Scientist: The target is a putative N-acetylmannosamine-6-phosphate epimerase superfamily protein from Nostoc commune: MGGLEGFIGLGWFHIATLWVAEEFRGYGYGKALLLEAEQEAVNRGCLNAYLFTYSFQAPKFYQHLGYEIFGELEDFPPGHCRYFLKKSLQKNL

The starting nanobody, numbered sequentially along its chain, is: QVQLQESGGGLVQAGDSLRLSCTTSGSIFRVLRMGWFRQAPGEEREFGASINSGGNTDYADSVKGRFTISRDNAKNTVYLQMNSLKAEDTAVYYCAAVVRLSGGSIRLEWYWGQGTQVTVSS

Computed backbone of the complex, before any changes:
């Protein structure tokens, strides 16, 4: 199975956790969770979403779904990076 | 606490039609998205179709034009109309749902049904 938890504060949606059980990875479940969470955040008045992830996790998954890296901590942990990503949730730009 | 029950599977001939249904029950706040995945013998489970609460649909290329997903929000039920069935459509079909759990945060979970067998003979 899989799940997502996120929090709304100051008009932003923070995606705190997104997980998919190993046997279900690669089948679009993470995308479905993320897109549904974004729509729920929009319904609650959010204009933007953000998250952070490590270089050894799946930063490209978020980038393919429209997230942009806006910050990076090198060697956090040593030999890896921590990326900070954001996305505008406004469809009519 | 959330259960999905599929029905409508069976054995059919190539070119036939079949309609699957899936009902979500249990302790849920809202069903946000429902869909169908399938798994052929010896293969990985693959996306088929999904529909959100607003009626927006998404289809895998392999089923576009032949399968139609629809939804009855009042019954928390999703349907898959499968037309022009082919032998390669033989698989176990799993219903899936994204549900929102209660609370102040946004908490979403995927739930799966037990699957229903669809066998298409040539």
């Amino acid at each position: 199975m899989g799940g997502l938890e996120g929090f709304i504060g100051l008009g932003w949606f923070h995606i705190a956790t997104l997980w998919v059980a190993e046997e279900f990875r690669g089948y679009g479940y993470g995308k479905a969770l993320l897109l549904e969470a974004e729509q729920e955040a929009v319904n609650r008045g959010c204009l933007n979403a953000y998250l952070f992830t490590y270089s050894f996790q799946a930063p490209k998954f978020y980038q393919h779904l429209g997230y942009e890296i806006f910050g990076e901590l090198e060697d956090f942990p040593p030999g890896h990076c921590r990326y900070f990503l954001k996305k505008s949730l406004q469809k009519n730009l | 606490q959330v259960q999905l029950q599929e029905s409508g599977g069976g054995l059919v001939q190539a070119g036939d039609s079949l309609r699957l249904s899936c009902t979500t029950s249990g302790s849920i706040f809202r069903v946000l998205r429902m869909g169908w995945f399938r798994q052929a013998p010896g293969e990985e489970r693959e996306f088929g179709a999904s529909i959100n609460s607003g009626g927006n649909t998404d289809y895998a290329d392999s089923v576009k034009g032949r399968f139609t997903i629809s939804r009855d929000n009042a019954k928390n039920t999703v349907y898959l109309q499968m037309n022009s069935l082919k032998a390669e459509d033989t698989a176990v079909y799993y219903c899936a749902a994204v549900v929102r759990l209660s609370g102040g945060s946004i908490r979403l979970e995927w739930y799966w049904g037990q699957g229903t067998q669809v066998t298409v003979s040539s």

Where do they meet?

Colleague: The binder's CDR3 pairs backbone to backbone with the target strand at G2, L4 and G6, and lies against the target helix running from Y29 to R44. CDR1 touches target E36, and the framework covers target F24 and Y29. All structures and binding effects here are computed predictions, not measurements.

Scientist: What do G104->E and S105->R do in CDR3?

Colleague: The pair scores level with the start. R105 trades serine's hydrogen bond to target E5 for a salt bridge, and E104 keeps the backbone bond to target R44. Binder W110 loses its bond to the backbone of target Y29. Neither substitution is kept.

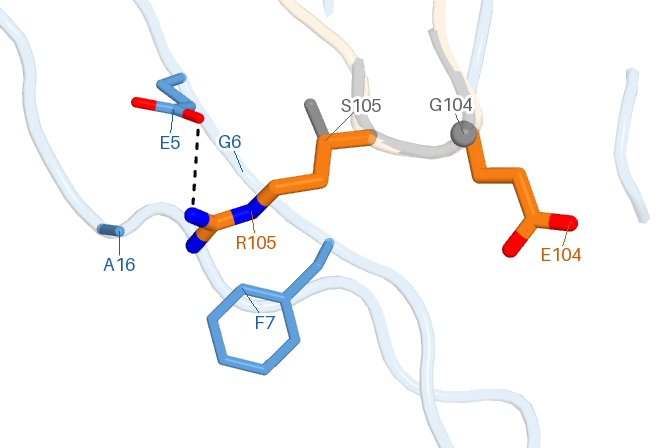
G104->E and S105->R near target E5, G6 and F7, with old side chains gray, new ones orange and target residues blue. Dashes in these pictures mark polar contacts in a single prediction; the text follows the consensus of the predictions, so the two can differ.

Scientist: And S105->R alone?

Colleague: It scores about the same, so the start stands. Arginine pairs with target E5 and packs on target F7, but serine already touches both, so the exchange may add little.

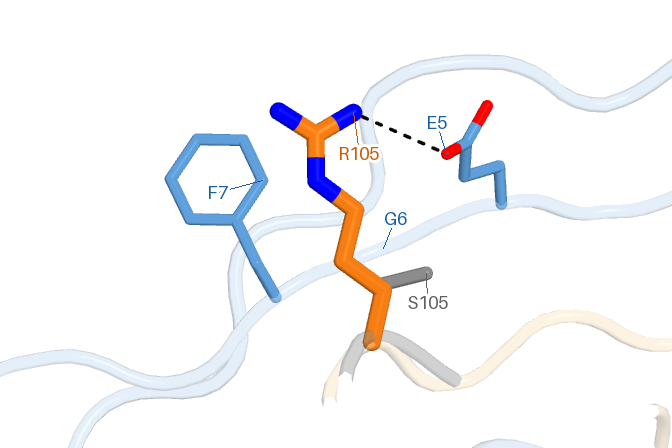
S105->R beside target E5, G6 and F7.

Scientist: How about R30->N in CDR1 with I106->T in CDR3?

Colleague: That scores far below the running best, with no reliable pose. Binder R30 has no steady contact to lose, whereas I106 nestles among target I8, F13, E40 and A41. Threonine is probably too small and polar there.

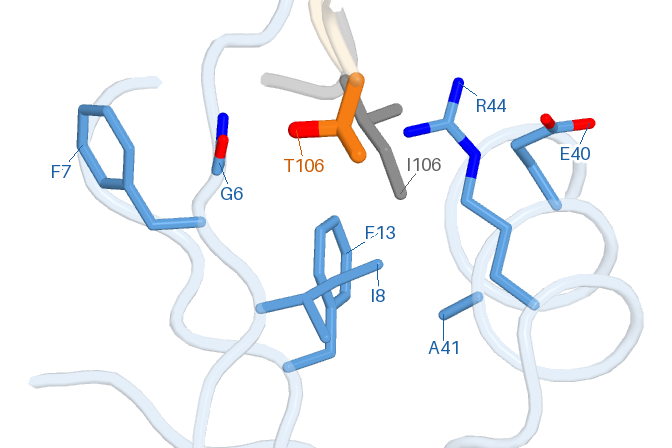
I106->T among target I8, F13, E40 and A41.

Scientist: S105->G with I106->K?

Colleague: Far below again, and the binder's placement is uncertain. Glycine removes the side chain that meets target E5 and F7, while lysine brings a charge to a largely greasy pocket. Either could hurt.

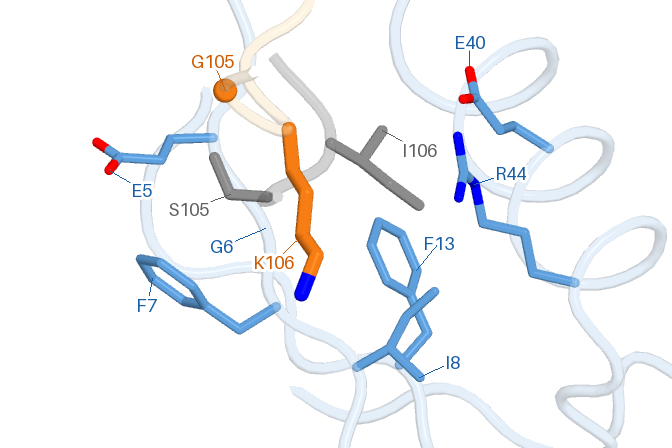
S105->G and I106->K near target E5, F7, I8 and F13.

Scientist: What about R100->Y and I106->Q, both in CDR3?

Colleague: They also score far below, without a dependable pose. Tyrosine cannot replace R100's salt bridge to target E40, and glutamine offers a polar amide where isoleucine offers hydrocarbon.

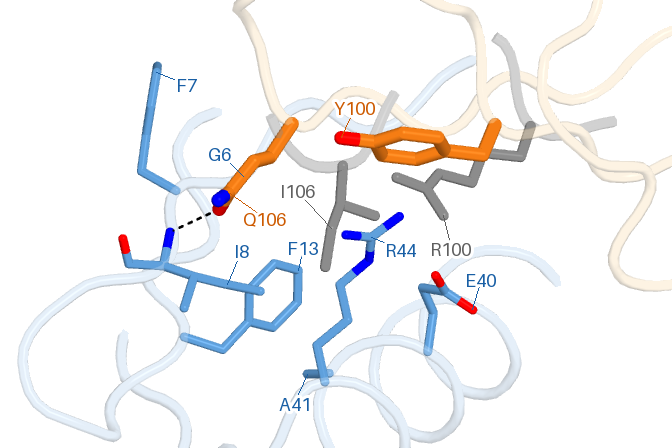
R100->Y and I106->Q near target I8, F13, E40 and R44.

Scientist: And L32->N in CDR1 with I106->N?

Colleague: This variant lands far below too, with no trustworthy pose. The original L32 packs on target E36, which may matter. Still, these four rounds share a polar residue at binder 106, suggesting that it needs a hydrophobic one, though none isolates it.

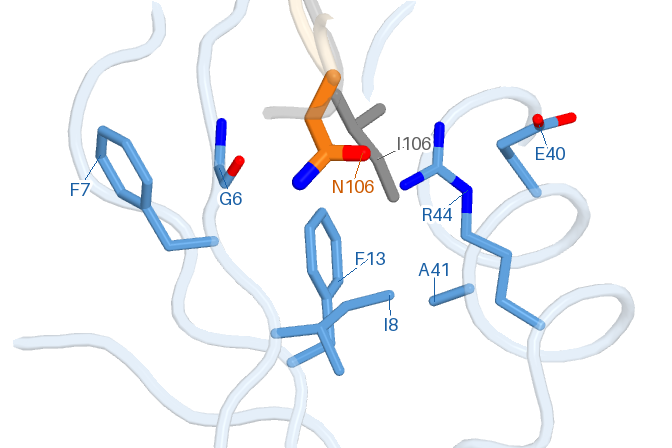
I106->N, laid onto the earlier design's pose, near target I8, F13 and A41.

Scientist: What happens with M34->R in CDR1 plus S105->R?

Colleague: It scores far above the start and becomes the running best, keeping both substitutions. R105 again pairs with target E5, and binder V98 gains packing on target L33. Since S105->R alone is neutral, M34->R seems to matter, by itself or in combination. Neither residue at 34 steadily touches the target, so the contacts don't explain the size of the gain.

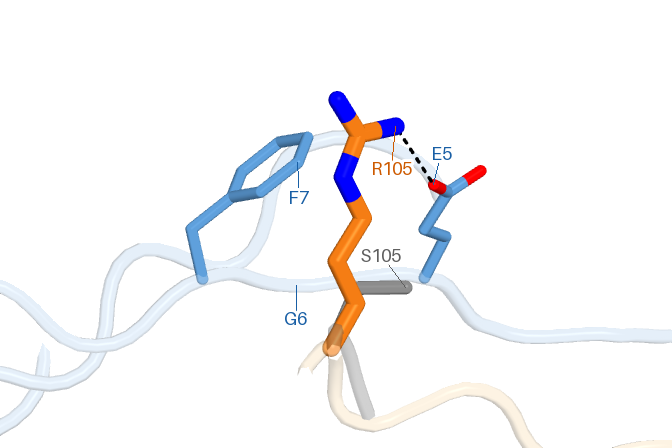
S105->R next to target E5, G6 and F7.

Scientist: From there, N52->Q in CDR2 and I106->L?

Colleague: They score below the running best. Q52 preserves a hydrogen bond to target E36. L106 keeps the backbone bond to target G6 but loses target I8 and A41, and binder G104 lets go of target R44. Although binder F47 gains target Y27, the pocket losses suggest that shape matters as well as greasiness.

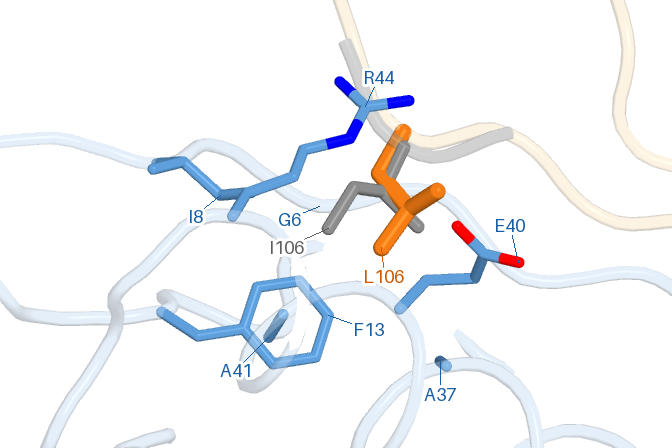
I106->L among target I8, F13, A37, E40 and A41.

Scientist: V98->R and E109->W, within CDR3?

Colleague: The result falls below the running best. R98 forms a salt bridge with target E36, but binder R33 loses its own, so the arginines may compete. W109, like the glutamate before it, only grazes the target strand.

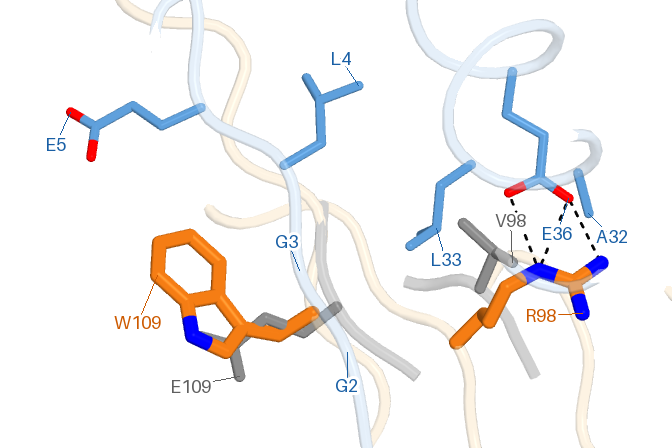
V98->R and E109->W near target G2, G3, L33 and E36.

Scientist: How do G103->H and G104->N fare in that loop?

Colleague: They score below it as well. The backbone bond to target R44 moves from binder 104 to H103, leaving N104 scarcely in contact. Binder D58 loses a salt bridge to target K31, and packing by binder F47 and V98 thins. Replacing two flexible glycines may shift how the nanobody sits.

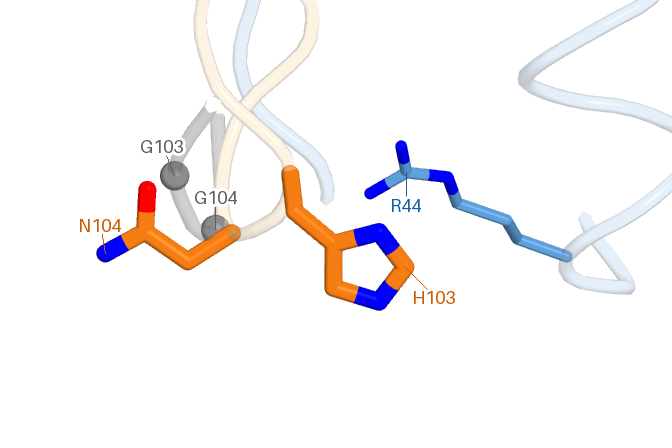
G103->H and G104->N beside target R44.

Scientist: What about N56->G in CDR2?

Colleague: It scores on a par and isn't kept. Neither residue makes steady target contact. Binder R100 no longer sits close to the like charge of target R44, without evident benefit.

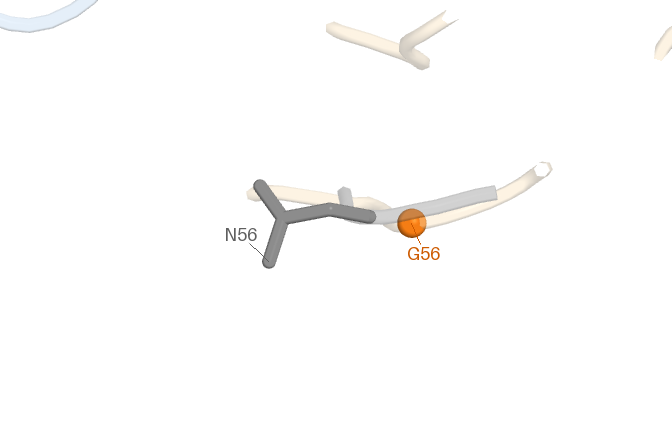
N56->G, with no target residue close enough to draw.

Scientist: I28->G in CDR1 with R100->L?

Colleague: This scores above the running best, and both carry forward. Leucine still packs on target E40, without placing a positive charge near target R44. Binder R30 takes over the salt bridge to E40. That rearrangement plausibly outweighs contacts lost by binder F47, D58 and V98, though G28, which makes no steady contact, could contribute indirectly.

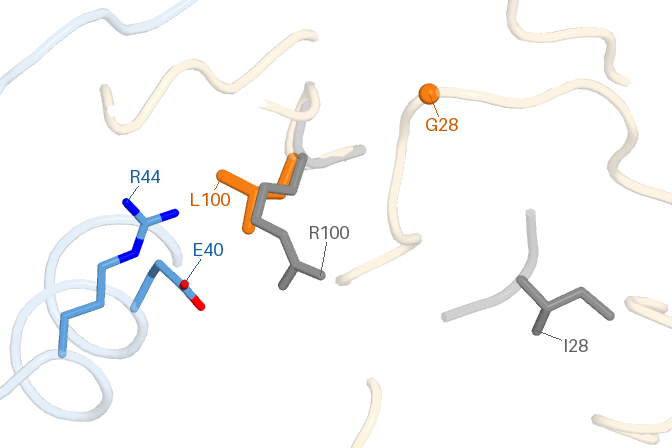
I28->G and R100->L, shown with target E40 and R44.

Scientist: And W110->M in CDR3?

Colleague: It drops below the new running best. Methionine keeps the backbone bond to target G2 and packing on target Y29, but loses target A32 and L33 and the hydrogen bond to Y29's backbone. Tryptophan's broad ring and NH donor apparently both suit this spot.

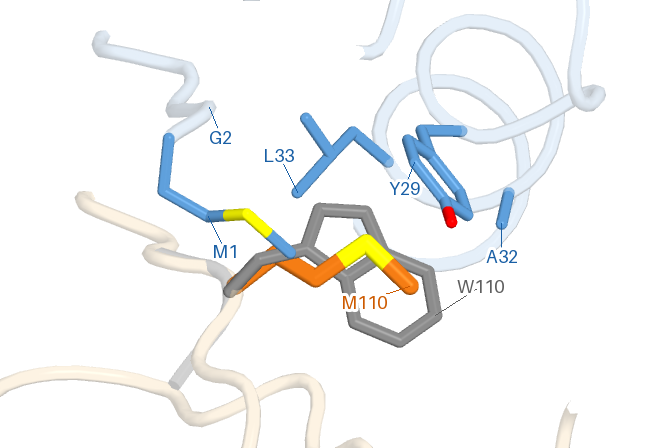
W110->M near target G2, Y29, A32 and L33.

Scientist: What does V98->I do?

Colleague: It scores above, and joins the running best. Valine packs on target E36, while isoleucine, one carbon larger, reaches target A32 and L33 instead. Binder W110 cedes its contact with A32. These nonpolar partners probably suit a hydrocarbon side chain better.

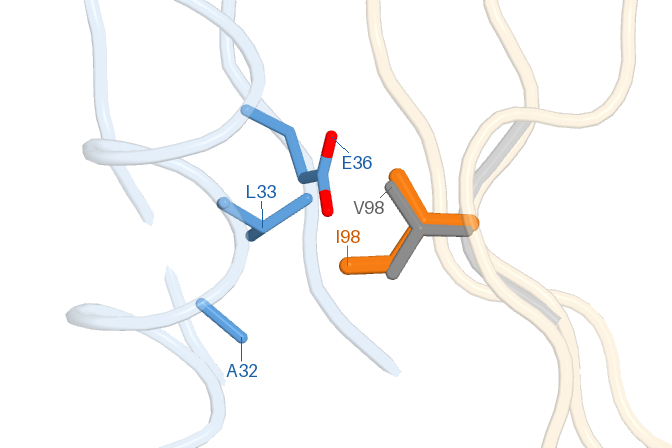
V98->I beside target A32, L33 and E36.

Scientist: R30->H with L100->Y?

Colleague: Together they score below the running best. H30 loses the salt bridge to target E40. Y100 leaves E40 to pack and hydrogen-bond with target R44, while binder G104 loses its bond there and I106 loses target A37 and E40. The new bond seems not to repay those losses.

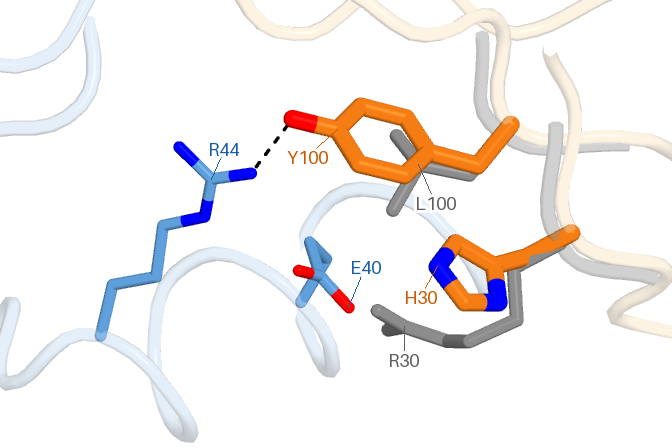
R30->H and L100->Y near target E40 and R44.

Scientist: And R105->M with L108->W in CDR3?

Colleague: That scores far below. M105 packs along the target strand but cannot form the salt bridge to target E5. W108 leaves target L33 and reaches target F13 and E40, while binder I106 loses target F13 and A37, and binder G104 loses target R44. The bulky ring may crowd I106, though the substitutions can't be separated.

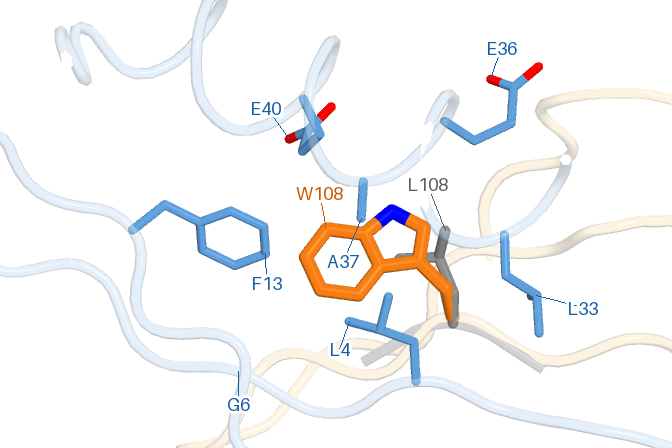
L108->W among target L4, F13, L33, E36, A37 and E40.

Scientist: Which design comes out best overall?

Colleague: The one carrying I28->G, M34->R, V98->I, R100->L and S105->R. It scores far above the start, with a confidently predicted interface: QVQLQESGGGLVQAGDSLRLSCTTSGSGFRVLRRGWFRQAPGEEREFGASINSGGNTDYADSVKGRFTISRDNAKNTVYLQMNSLKAEDTAVYYCAAIVLLSGGRIRLEWYWGQGTQVTVSS

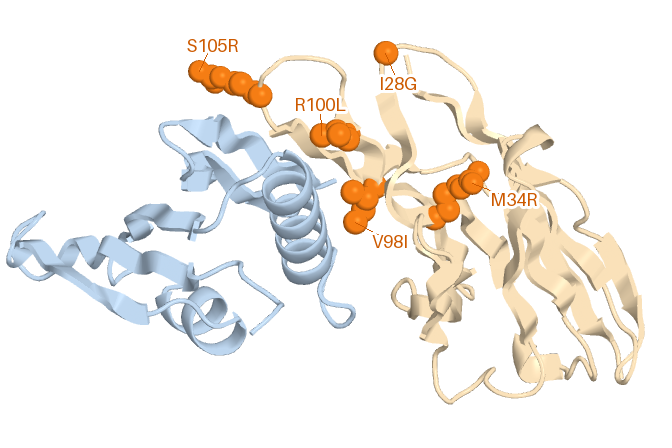
The final complex, with the target pale blue, the binder pale orange and side chains that differ from the start as orange spheres.

Scientist: So what does this target want from a binder?

Colleague: The predictions favor a CDR3 that pairs with the target strand through the backbones of binder 106, 108 and 110. Their side chains are best kept as isoleucine in the target's I8 and F13 pocket, leucine against the helix, and tryptophan by target Y29. Binder I98 and L100 add aliphatic packing, while framework aromatics cover target F24, Y27 and Y29.

Around that core, binder R30, R33 and R105 meet target E40, E36 and E5 respectively, and binder R34 is worth retaining despite its unclear role. The predictions argue against polar residues at binder 106, methionine at 110 and, less certainly, extra bulk at 108, replacing both glycines at 103 and 104, or a second arginine competing for target E36.